Substitutions in a minibinder for a glyoxylase-like hydrolase

Our target is a bacterial glyoxylase-like metal-dependent hydrolase of beta-lactamase superfamily II.

Target sequence: MQYLDDDIVNLRRPDGSEAQYYWGDGCNVLSEPEGKKEVEIVGLRGVVDRGFIDGRARLRSDALLRLSMVDVQQGDGLIIETPSGKVIFIDGGDNQLFARHANARFPKTSDDDPLIVDLILITHGDADHFDGLTELRKSETDTRPQKRIFVARSGFFTMAS

Starting binder sequence: MIDIIIDHTQDDEYLTVPVRAGGRTVRRRYRKSDPLFSITVPDDDDGSFITITIPLDFLLLLLLS

Predicted structure:
């Protein structure tokens, strides 16, 4: 497993369509045809894309930390992915927007393959910081109430703001 | 959604964080000995600015996790 070490890397798929990937995105090099690298782009839940990038694209062996701030209109939520692939949620806002972003970031969860959330930290007792976490069990594409998106390993909260 | 990538591996005293400015990425350094990690970034979706502040000891624990 390697990681992109350029700011923006363009990926061209075999059908001619293109996508952009960024510093810290995981990747496996499959082959190095003339002037190119054939790669898989790899997220925490597996391969997310395949195609060709510039053969001069820089790669690194060390994983990085990703901190994603989810703007949920009222209150904020953070998603942290550690270098070893642990997932941490901090707050979750007041509505379903946090769950929508988490589903987009970590797709294809199921009861047999849930997202493991290693820590949920709630920084306030106020609803606008954690009500959105209750939406994590509801997928936008699944109306069944027991569909699991994640399994938390531990959680705690503080009353300090 | 705003994504921030933090690299703790290049220097014992500093974190490295890419920040986009004017279509280019500038890699900024933040001191590991400070009490807080604080960064203000533009929100690409609406042109506003968002500030994220985290206790640096907590962030360093996460970077080693």
């Amino acid at each position: 497993m390697q990681y992109l070490d350029d700011d923006i890397v363009n990926l061209r798929r075999p059908d001619g369509s293109e996508a952009q990937y960024y510093w810290g995105d995981g990747c496996n090099v499959l082959s190095e045809p003339e002037g190119k690298k054939e790669v898989e782009i790899v997220g925490l839940r597996g391969v997310v894309d395949r195609g060709f990038i510039d053969g001069r694209a820089r790669l690194r062996s060390d994983a990085l930390l990703r901190l994603s701030m989810v703007d949920v209109q009222q209150g904020d939520g953070l998603i942290i992915e550690t270098p070893s692939g642990k997932v941490i949620f901090i707050d979750g806002g007041d509505n379903q927007l946090f769950a929508r972003h988490a589903n987009a970031r970590f797709p294809k969860t199921s009861d047999d393959d849930p997202l493991i959330v290693d820590l949920i930290l709630i920084t306030h007792g106020d609803a606008d910081h954690f009500d959105g976490l209750t939406e994590l069990r509801k997928s936008e594409t699944d109306t069944r109430p027991q569909k699991r998106i994640f399994v938390a390993r531990s959680g705690f909260f503080t009353m300090a703001s | 959604m705003i994504d921030i990538i933090i690299d703790h591996t290049q220097d014992d005293e500093y974190l490295t964080v890419p920040v986009r400015a004017g279509g280019r990425t500038v890699r900024r350094r933040y001191r590991k000995s400070d009490p807080l990690f604080s960064i203000t970034v533009p929100d690409d979706d609406d042109g506003s600015f968002i500030t994220i502040t985290i206790p640096l000891d907590f962030l360093l624990l996460l970077l080693l996790s």

Nothing here is measured; structures and outcomes alike are computed predictions.

We begin with T9R+L62F, taking the starting design as the reference. The binder's loop residue T9 hydrogen-bonds to target R60, and its helix residue L62 rests against target I80 and I88. Given both substitutions, the binder is expected to bind far worse. It has no reliable modelled placement, so this variant cannot tell us which change is responsible.

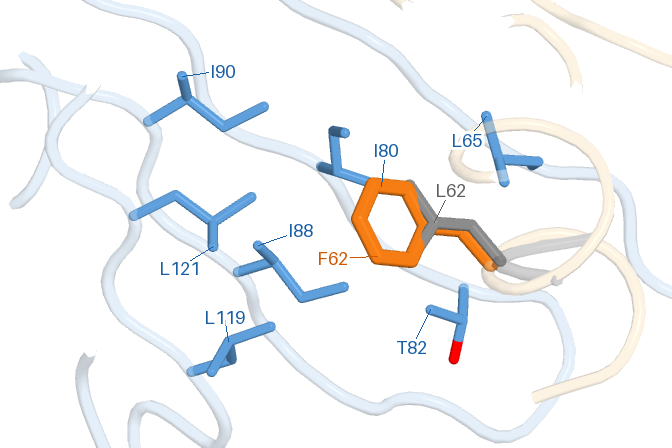
L62F near target I80, T82 and I88, with the old side chain gray, the new one orange and target residues blue. These views use one predicted model apiece and draw its polar contacts as dashes; the description keeps to bonds found in a majority of the models.

Next, L63K changes a helix leucine that touches target L65. Carrying it, the binder is predicted to interact far more weakly than the reference does. No dependable arrangement emerges, plausibly because a charged lysine is costly to bury against a leucine.

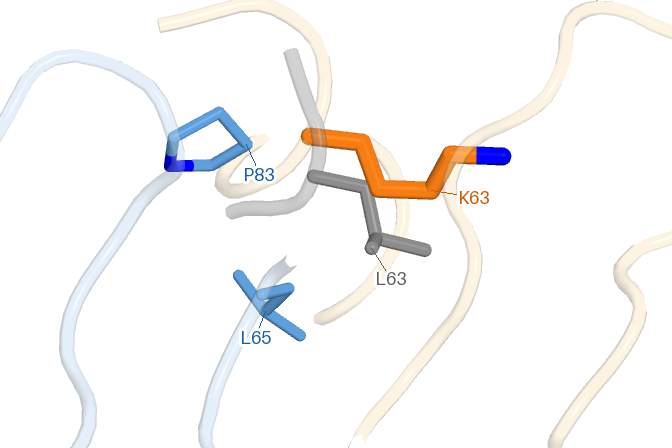
L63K beside target L65 and P83.

Now take T9R alone, replacing the threonine bonded to target R60. The prediction places it below the reference. The new arginine sits near R60, suggesting repulsion, and binder R27 loses its salt bridge to target D7. The setback is smaller than the pair's, so L62F probably added harm there.

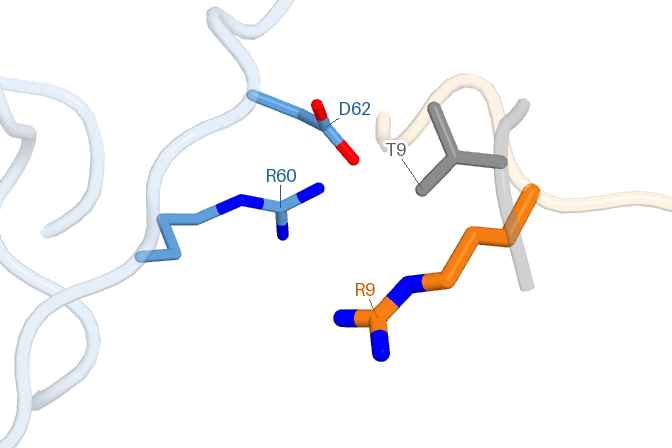
T9R with target R60 and D62.

L63Y puts an aromatic ring where leucine meets target L65. The computed call is worse. Tyrosine touches target L64 and P83 as well as L65, but the binder's terminal S65 loses a bond between its backbone and that of target S84. The ring may be nudging the helix end aside.

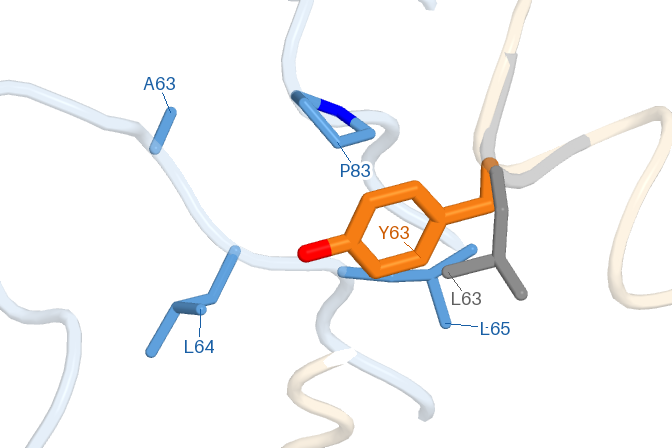
L63Y among target A63, L64, L65 and P83.

L63M offers target L65 a flexible methionine in place of leucine. Incorporating it is expected to leave affinity about the same. The contact persists, so a nonpolar chain of similar size seems an adequate stand-in. The reference keeps its leucine.

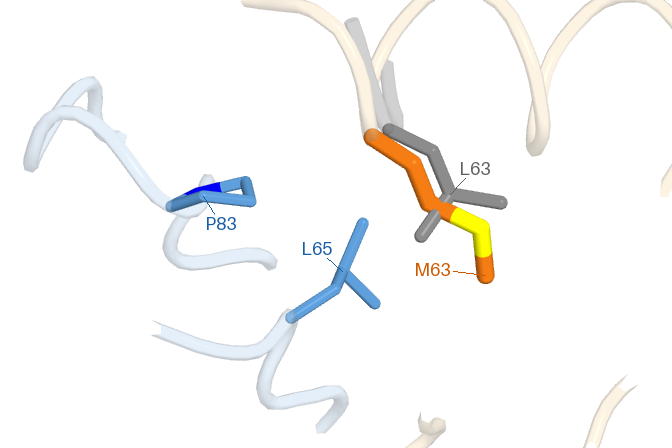
L63M next to target L65 and P83.

Q10N shortens a binder loop residue that only grazes target R60. With this substitution, the binder is predicted to bind worse. Asparagine finds no lasting partner, and binder R27 loses contact with target D5 and W23, so the effect may be indirect.

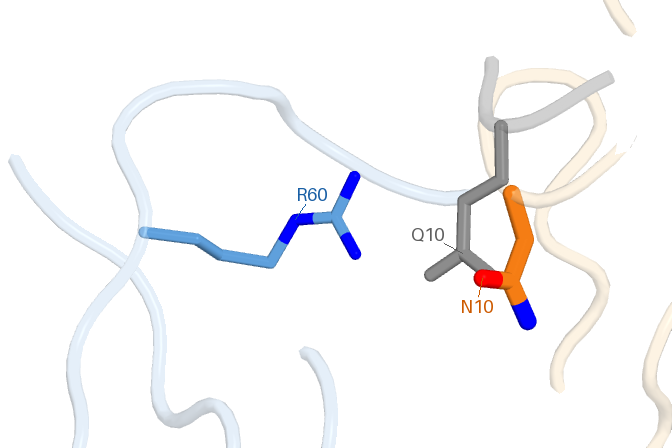
Q10N and target R60.

S65N changes the binder's last residue, which touches target T82 and bonds through its backbone to target S84. The modelled interaction roughly matches that of the reference, which stays. Asparagine bonds to target T82, S84 and K86 through its backbone, perhaps explaining why the side chain matters little.

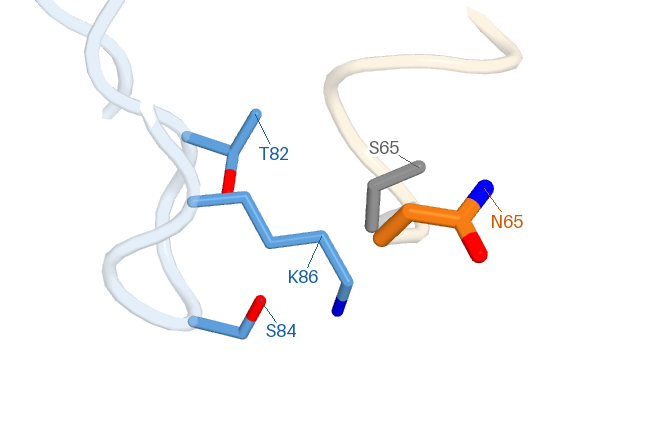
S65N with target T82, S84 and K86.

L63F replaces the leucine against target L65 with phenylalanine. The calculation puts it below the reference. The ring adds target P83, while binder S65 loses the same contacts as with tyrosine. That points to ring bulk, more than tyrosine's hydroxyl, as the difficulty.

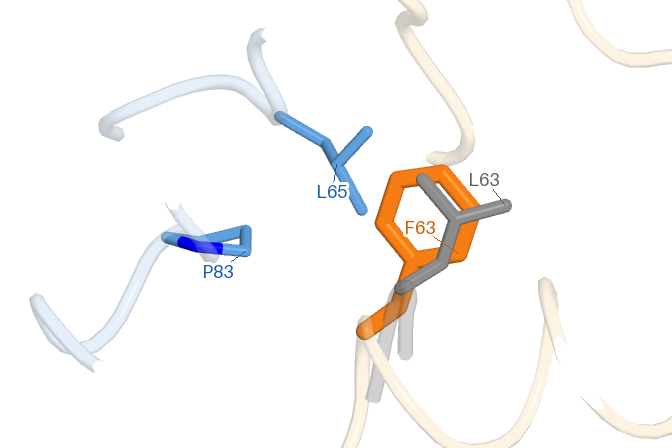
L63F beside target L65 and P83.

L63I keeps the size of the residue facing target L65 but moves its branch toward the backbone. The predicted call is better, and this variant becomes the reference. Isoleucine still touches L65 and no new contacts appear, so the contacts do not explain the gain. Its shape may simply fit more snugly.

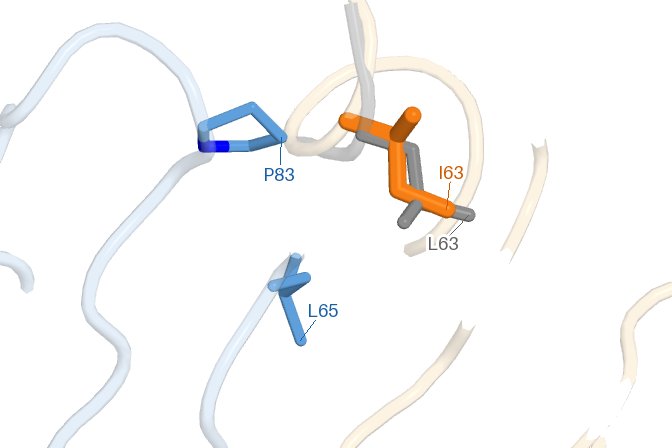
L63I beside target L65 and P83.

I5L takes us to the binder's first strand, where isoleucine lies against target L64 and R66. Incorporating it is predicted to reduce affinity. Leucine keeps both partners and even adds target W23. A possible reason for the loss is that isoleucine, branched at its beta carbon, better supports the extended backbone that pairs with the target's strand.

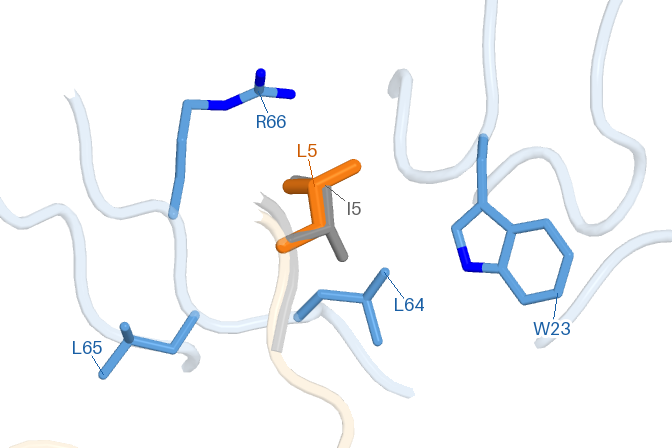
I5L among target W23, L64, L65 and R66.

L62V shrinks the helix residue that meets target I80 and I88. Given valine, the binder is expected to bind about as well, and the reference stands. Valine reaches only I88, but binder F58 picks up target I90, which may compensate.

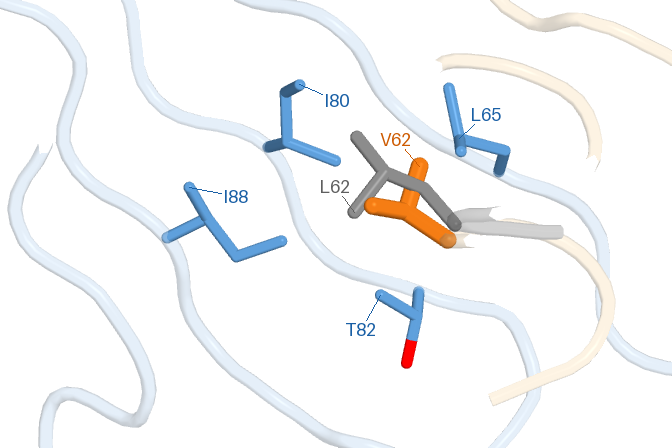
L62V with target L65, I80, T82 and I88.

I5V+I52V trims two binder strand residues, the first touching target L64 and R66, the second target L67 and M69. Carrying both, the binder forms a stronger predicted interaction, and we have a new reference. The valines keep those partners, with V5 adding target W23 and V52 adding target L78. Smaller beta-branched side chains may let the surfaces settle together, though we cannot credit either alone.

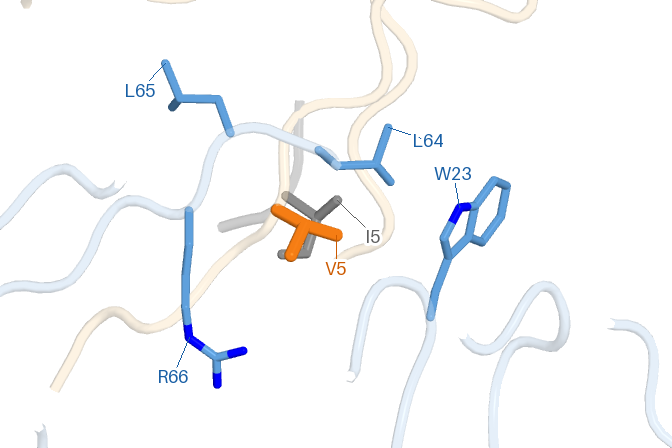
I5V among target W23, L64, L65 and R66.

I63L returns leucine to the spot where isoleucine meets target L65. The prediction places it far below the reference. Leucine still touches L65, but binder F58 loses target L121, hinting that the shape at position 63 affects how the whole helix sits.

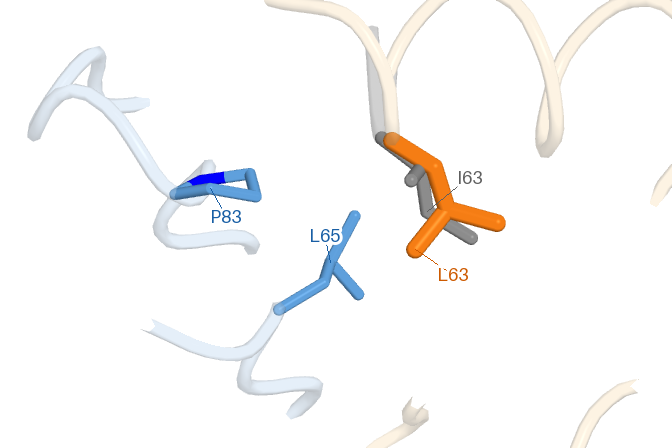
I63L next to target L65 and P83.

V5L+I63L replaces both the valine against target W23, L64 and R66 and the isoleucine against target L65. The computed call is worse. Binder L5 loses target W23, while binder L63 keeps its partner. Both sites give up beta branching, a plausible cause. Yet the drop is smaller than for I63L alone, which the contacts leave unexplained.

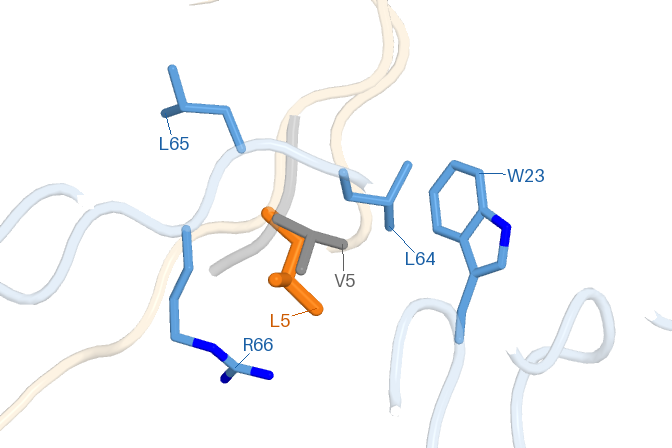
V5L with target W23, L64, L65 and R66.

I54K changes a residue in the binder's fifth strand that just brushes target I80. Incorporating it is expected to reduce affinity sharply. The binder cannot be placed with confidence. Lysine may bring a charge into nonpolar surroundings or upset the binder's own fold, so a light contact need not mean a position is free to change.

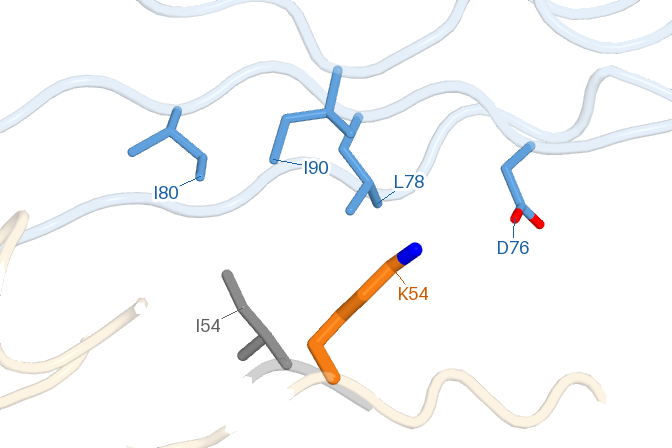
I54K near target D76, L78, I80 and I90.

D7F+I54V trims that same neighbor of target I80 and replaces the binder's first-strand aspartate. That aspartate forms a salt bridge with target R60, hydrogen-bonds to target W23 and touches target L64, though it lies near the like-charged target D5. Given this pair, the binder is predicted to bind far worse. Again no trustworthy placement results. Losing the aspartate's polar bonds is a reasonable suspect, but neither substitution is tested alone.

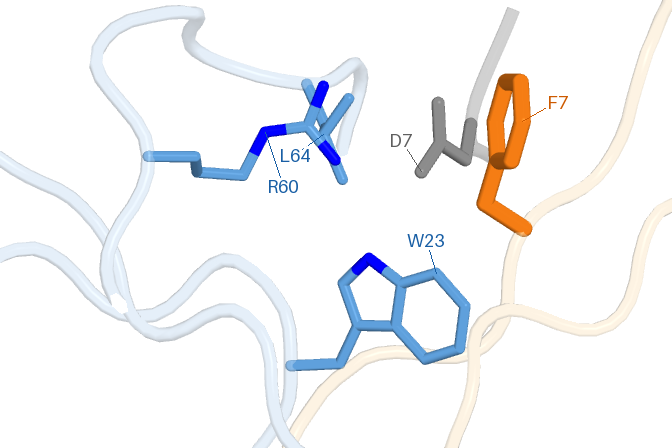
D7F, with the variant laid onto the earlier design's pose, near target W23, R60 and L64.

I2L alters a first-strand residue that touches target M69 and pairs with its backbone. The modelled interaction is stronger than that of the reference, so we carry this substitution forward. Leucine keeps the backbone bond and now leans on target L67, suggesting that its shape suits this nonpolar patch better.

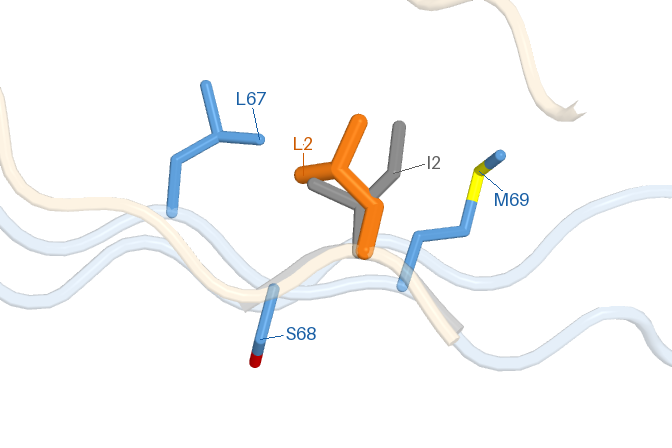
I2L along target L67, S68 and M69.

V5L on its own replaces the valine contacting target W23, L64 and R66. The calculation puts it far below the reference. Leucine retains these partners, but binder D7 loses its hydrogen bond to target W23. Every variant with leucine here fares worse, consistent with a preference for beta branching at this position.

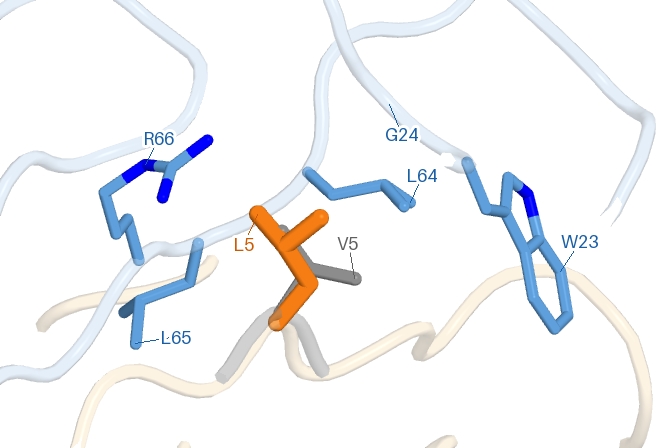
V5L among target W23, G24, L64, L65 and R66.

S65T adds a methyl group to the binder's terminal serine, which touches target T82 and bonds to target S84. The predicted call is no real difference, and the reference stays. Threonine keeps the backbone bond to S84 and trades T82 for target K86, apparently an even exchange.

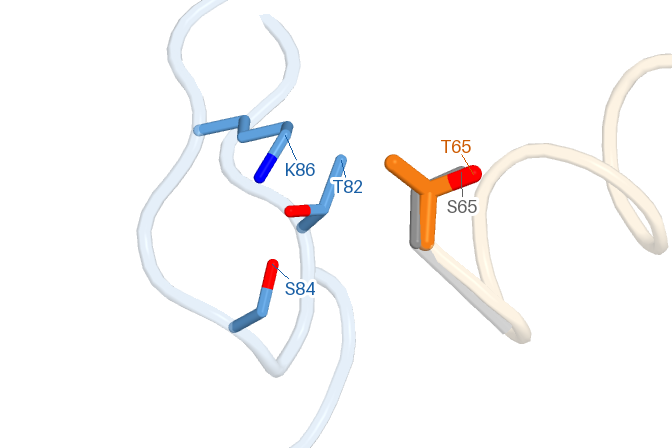
S65T with target T82, S84 and K86.

The best design overall therefore carries I2L+I5V+I52V+L63I. It is predicted to bind far better than the starting design, and its interface is modelled with confidence.

Final binder sequence: MLDIVIDHTQDDEYLTVPVRAGGRTVRRRYRKSDPLFSITVPDDDDGSFITVTIPLDFLLLLILS

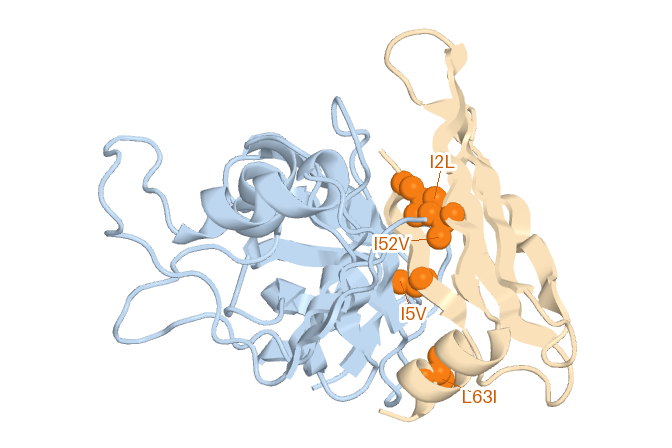
The whole final complex, with the target pale blue, the binder pale orange and the side chains that differ from the start as orange spheres.

So what does this target want? The predictions favor a binder strand whose positions 2, 4 and 6 pair with the backbone of target M69, L67 and L65. Along it, they prefer leucine at 2 and a beta-branched residue at 5, where valine does best in company with valine at 52, facing target L67, M69 and L78. On the binder's helix, they favor isoleucine at 63 against target L65 and accept leucine or valine at 62 against target I88.

Around that nonpolar center, the favored design keeps salt bridges from binder D3, D7 and R27 to target R66, R60 and D7, respectively. It also keeps the polar T9 and Q10 in its loop, while its last position accepts serine, asparagine or threonine. The predictions argue against lysine at binder positions 54 and 63, aromatic rings at 63, leucine at 5, asparagine at 10, and a positive charge beside target R60. Throughout, they appear to reward a well-fitting shape more than additional contacts.